Designing a nanobody against a HicB family protein

The target was a HicB family protein from Solidesulfovibrio magneticus: MKYKDFIGEFEYDAEAKFFHGRVVNIRDTVTFEGASASELEQALTDSVEDYLEFCRDLGREPDKPFSGKFN

The starting nanobody, numbered sequentially along its chain, was: QVQLQESGGGLVQAGGSLRLSCAASGTIDSDDPMGWYRQAPGKEREFVAAILSRGIAPYADSVKGRFTISRDNAKNTVYLQMNSLKPEDTAVYYCAVWDSRRRDYRIPAYWGQGTQVTVSS

Every structure and every effect on binding described here was computed, not measured.

Trial 1. We begin in the binder's CDR2 with L to A at position 52, which improved the modelled interface. Alanine still rested against target F54, as leucine had. Elsewhere, binder Y59 settled against target D28, and binder Y105 formed a backbone-to-backbone hydrogen bond with target D57, although binder R54 lost its bond to target T31. The smaller side chain may have let the loops seat better. This design became the parent sequence.

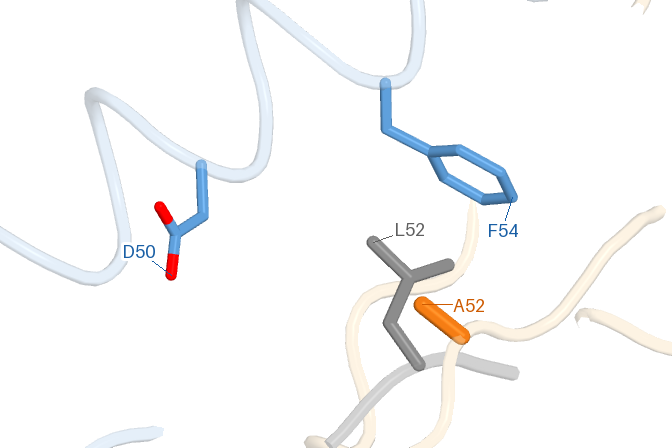
L to A at position 52 beside target D50 and F54, with the old side chain gray, the new one orange and target residues blue. Dashes in these pictures mark polar contacts in a single prediction; the text follows the consensus of the predictions, so the two can differ.

Trial 2. With P to F at position 58, also in CDR2, the design was predicted to bind far more weakly. Proline had lain against target F54, but the variant could not be placed reliably on the target, leaving no contacts to explain the loss. The parent sequence stayed.

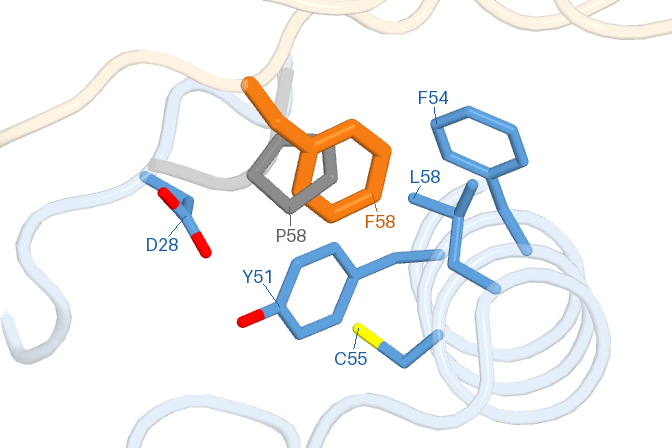
P to F at position 58, with target D28, Y51, F54, C55 and L58.

Trial 3. Next came A to K at position 57 in CDR2, and the modelled interface deteriorated sharply. Lysine kept alanine's backbone pairing with target T29 and added packing there, but the contacts that binder Y59 and Y105 had gained in trial 1 disappeared. The long, charged side chain perhaps shifted the fit. It was dropped.

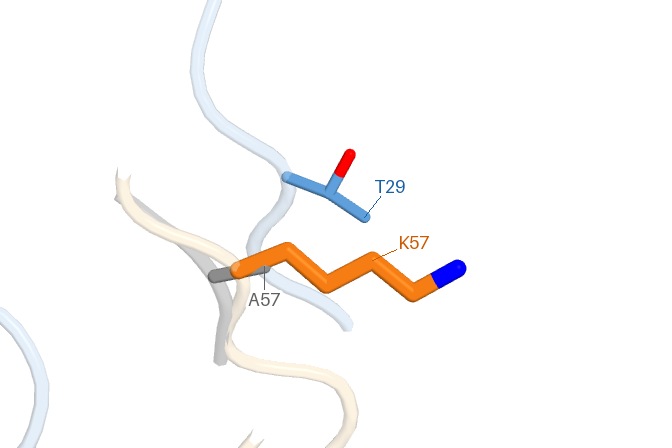
A to K at position 57, with target T29.

Trial 4. Two replacements, A to G at position 57 and P to L at position 58, left predicted binding about the same. Glycine preserved the backbone bond to target T29, and leucine reached beyond target F54 to Y51 and C55. Those gains may have been offset as binder F47 lost target L58 and binder Y59 lost its bond to target R60. Neither replacement was kept.

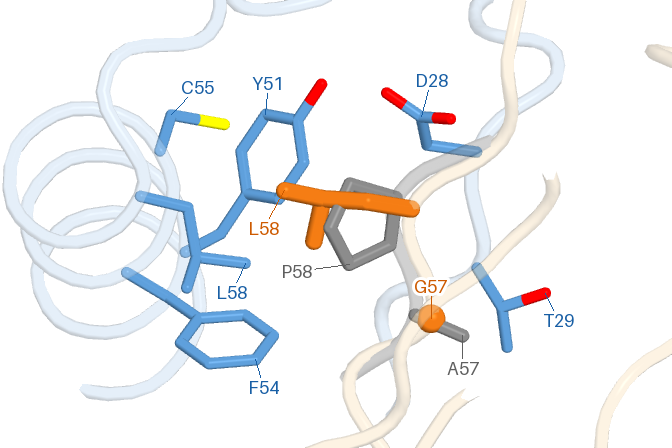
A to G at position 57 and P to L at position 58, with target D28, T29, Y51, F54, C55 and L58.

Trial 5. P to V at position 33 in CDR1, together with G to N at position 55 in CDR2, weakened predicted binding. Valine met target F54 just as proline had. Asparagine hydrogen-bonded to target T31, which glycine had only grazed, but the salt bridge from binder R54 to target D50 vanished. Neither replacement could be blamed individually, and both were discarded.

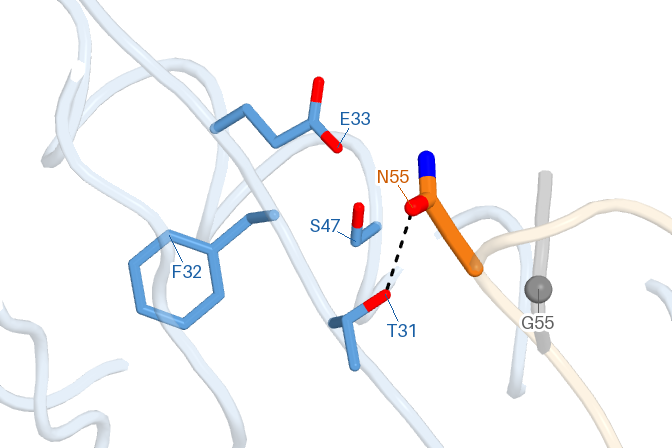
G to N at position 55, with target T31, F32, E33 and S47.

Trial 6. When A to D at position 57 was paired with Y to L at position 59, both in CDR2, the modelled interface deteriorated badly. The original residues had made backbone bonds with target T29, D28 and R60, whereas the variant found no dependable placement. An aspartate near target D28 could have been repelled, or the tyrosine ring missed. The parent sequence stood.

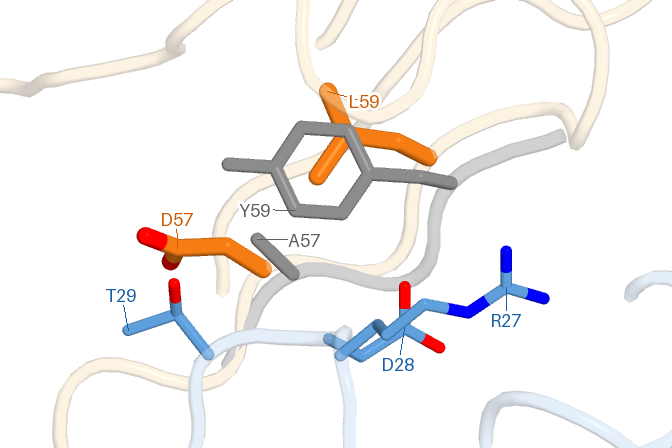
A to D at position 57 and Y to L at position 59, with target R27, D28 and T29.

Trial 7. Y to R at position 59, alone, was predicted to bind much more weakly. Tyrosine had lain against target D28, and although arginine might seem a natural partner for that acid, no convincing complex emerged. Tyrosine's shape may have mattered more than an opposite charge, and it was retained.

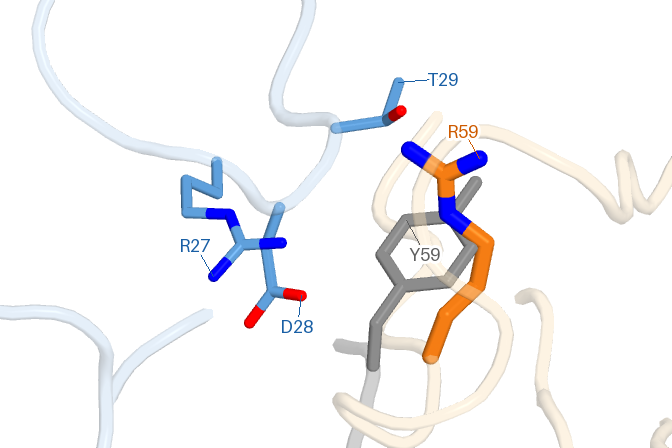
Y to R at position 59, with target R27, D28 and T29.

Trial 8. The replacement I to K at position 51 in CDR2 brought a large deterioration in the modelled interface. Isoleucine had only brushed target F54, and lysine made no lasting contact. Binder Y59 slipped off target D28, and binder Y105 off target L58. This position usually faces a nanobody's core, so a charge may have disturbed the loop's support. Isoleucine stayed.

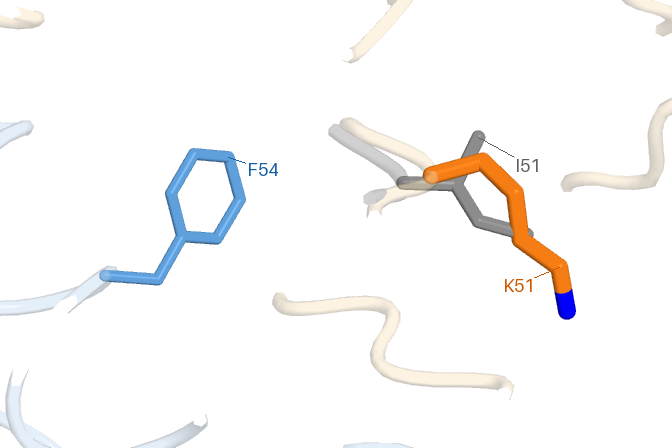
I to K at position 51, with target F54.

Trial 9. With G to Q at position 55 and, in CDR3, W to Y at position 98, the design was predicted to bind more tightly. Locally, little changed: glutamine skimmed target T29 to T31, and tyrosine took over tryptophan's contact with target L58. Elsewhere, binder A50 reached target L58, binder Y59 hydrogen-bonded to target T29, and binder R103 formed a salt bridge with target E53. The benefit seemed indirect and could not be assigned to either replacement. Both entered the parent sequence.

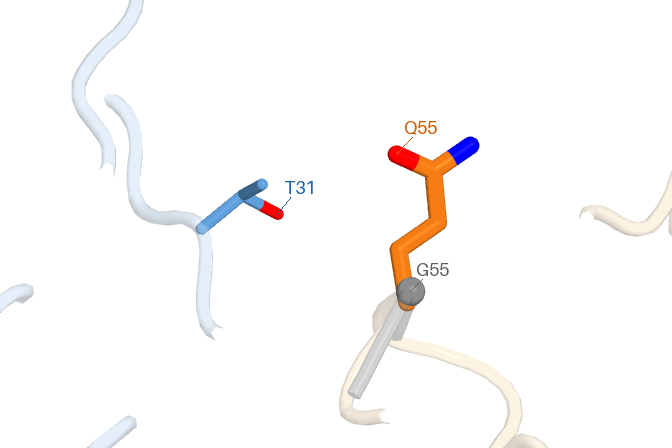
G to Q at position 55, with target T31.

Trial 10. Combining P to L at position 33 with Y to N at position 59 made the modelled interface deteriorate severely. Proline had touched target F54, and tyrosine target D28 and T29. Without a trustworthy model of the new complex, the cause remained open, and the pair was set aside.

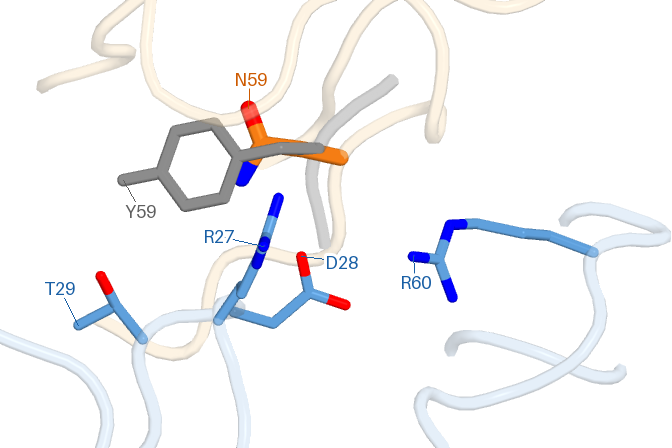
Y to N at position 59, with target R27, D28, T29 and R60.

Trial 11. Y to F at position 59, with D to Y at position 104 in CDR3, gave far weaker predicted binding. Phenylalanine still lay on target D28 but, lacking a hydroxyl, made no hydrogen bond to target T29. Position 104 stayed at the fringe, near target D57. These modest changes hardly explained so large a loss. The parent sequence was unchanged.

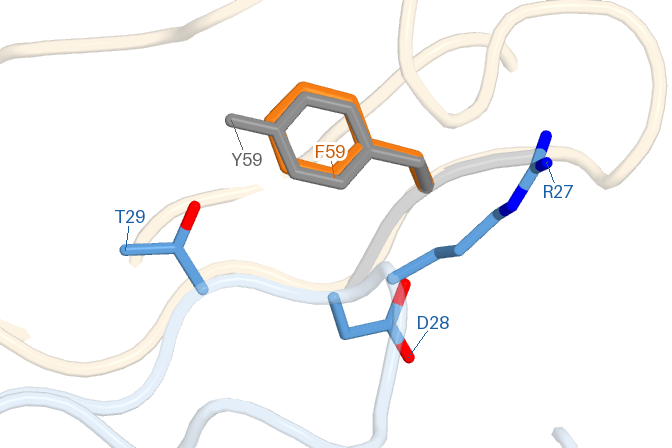
Y to F at position 59, with target R27, D28 and T29.

Trial 12. After Y to E at position 59, the modelled interface deteriorated. Glutamate gave up target D28 and T29, making only a backbone bond to target R60. The whole binder shifted, its A57 losing target T29 and its I56 leaving target D50 and Y51. Repulsion from target D28 may have added to the loss of the ring. Glutamate was not adopted.

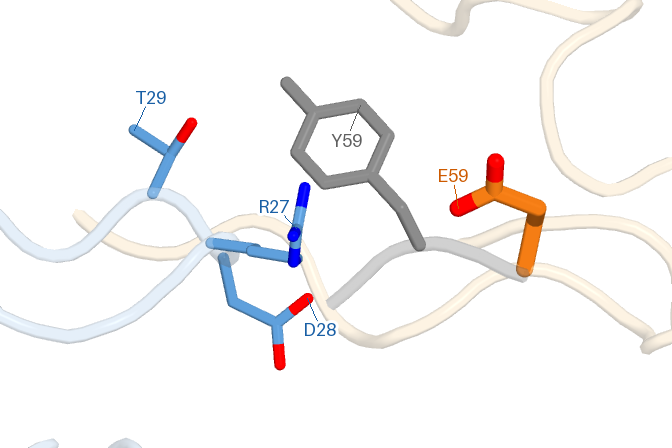
Y to E at position 59, with target R27, D28 and T29.

Trial 13. Here Y to F at position 59 accompanied Y to A at position 105 in CDR3, and predicted binding weakened greatly. Phenylalanine lost the packing on target D28 and the bond to target T29. Binder Y105 had covered target F54, D57 and L58, while alanine scarcely reached D57. Uncovering that largely hydrophobic patch was plausibly costly, though the two effects could not be separated. Both tyrosines remained.

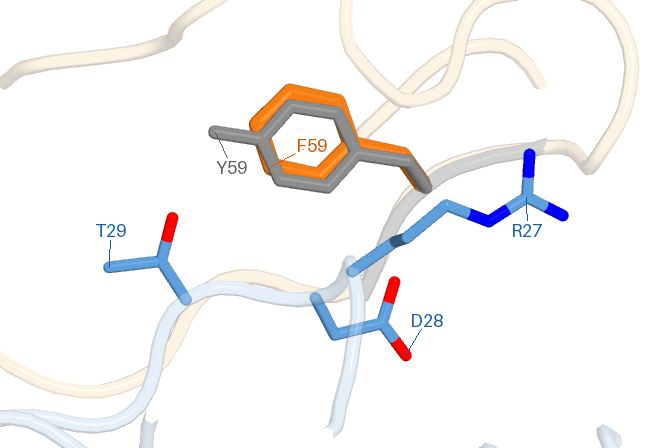
Y to F at position 59, with target R27, D28 and T29.

Trial 14. R to L at position 106 in CDR3 left the modelled interface essentially unchanged. Both side chains hovered at the edge of target D57, L58 and G59, probably too peripheral to matter much. The salt bridge from binder R103 to target E53 disappeared without evident cost. The parent sequence kept its arginine.

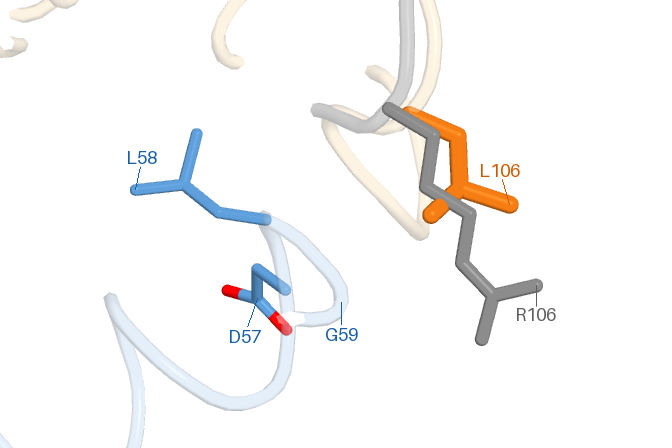
R to L at position 106, with target D57, L58 and G59.

Trial 15. The design with Y to H at position 59 was predicted to bind more weakly. Histidine preserved the backbone bond to target D28, but neither the packing there nor the bond to target T29. Its smaller ring apparently could not match tyrosine's reach, so tyrosine stayed.

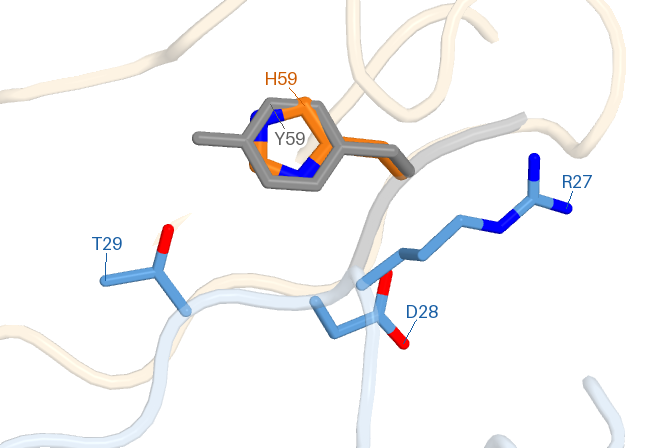
Y to H at position 59, with target R27, D28 and T29.

Trial 16. With P to Y at position 58, the modelled interface improved. Proline had touched target F54 and C55. Tyrosine extended this to target D28, Y51, L58, R60 and E61, and hydrogen-bonded to the E61 backbone, apparently outweighing the loss of binder Y59's bond to target T29. Given phenylalanine's result in trial 2, the hydroxyl may have secured the ring in this partly polar pocket, although the parent sequences differed. The replacement was kept.

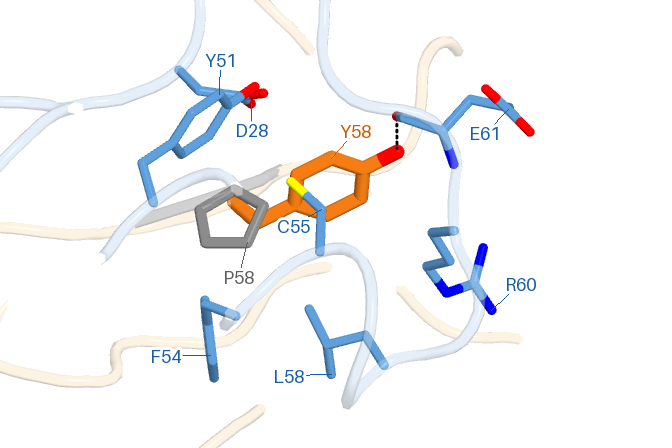
P to Y at position 58, with target D28, Y51, F54, C55, L58, R60 and E61.

The best design carried A52, Q55, Y58 and Y98, and was predicted to bind far more tightly than the start, with a confidently modelled interface: QVQLQESGGGLVQAGGSLRLSCAASGTIDSDDPMGWYRQAPGKEREFVAAIASRQIAYYADSVKGRFTISRDNAKNTVYLQMNSLKPEDTAVYYCAVYDSRRRDYRIPAYWGQGTQVTVSS

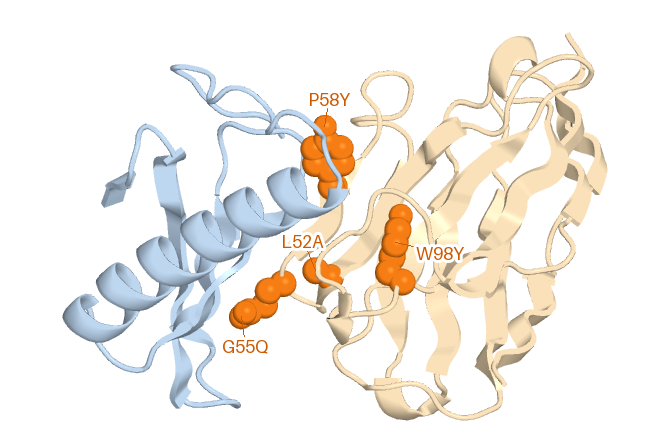
The final complex, with the target pale blue, the binder pale orange and side chains that differ from the start as orange spheres.

So what does this target want? The predictions favor nonpolar cover for the helical face bearing its Y51, F54 and L58, supplied by binder P33, F47, I56, Y58, Y98 and Y105, with a small side chain at position 52. At position 58, they favor a ring that can also hydrogen-bond. Along the target's strand, they favor backbone pairing from binder Q55 to target T31 and from a small, uncharged residue at binder position 57 to target T29. Beside target D28, they favor tyrosine at binder position 59, where every design with a substitute fared worse. Binder R54, K64 and R103 supplied positive charge to acids around the rim, though individual salt bridges came and went.

The predictions argue against charges at binder positions 51, 57 and 59, against phenylalanine at 58 and, less certainly, against trimming Y105. Above all, they favor replacements that add contact while leaving the rest of CDR2 and CDR3 seated on the target.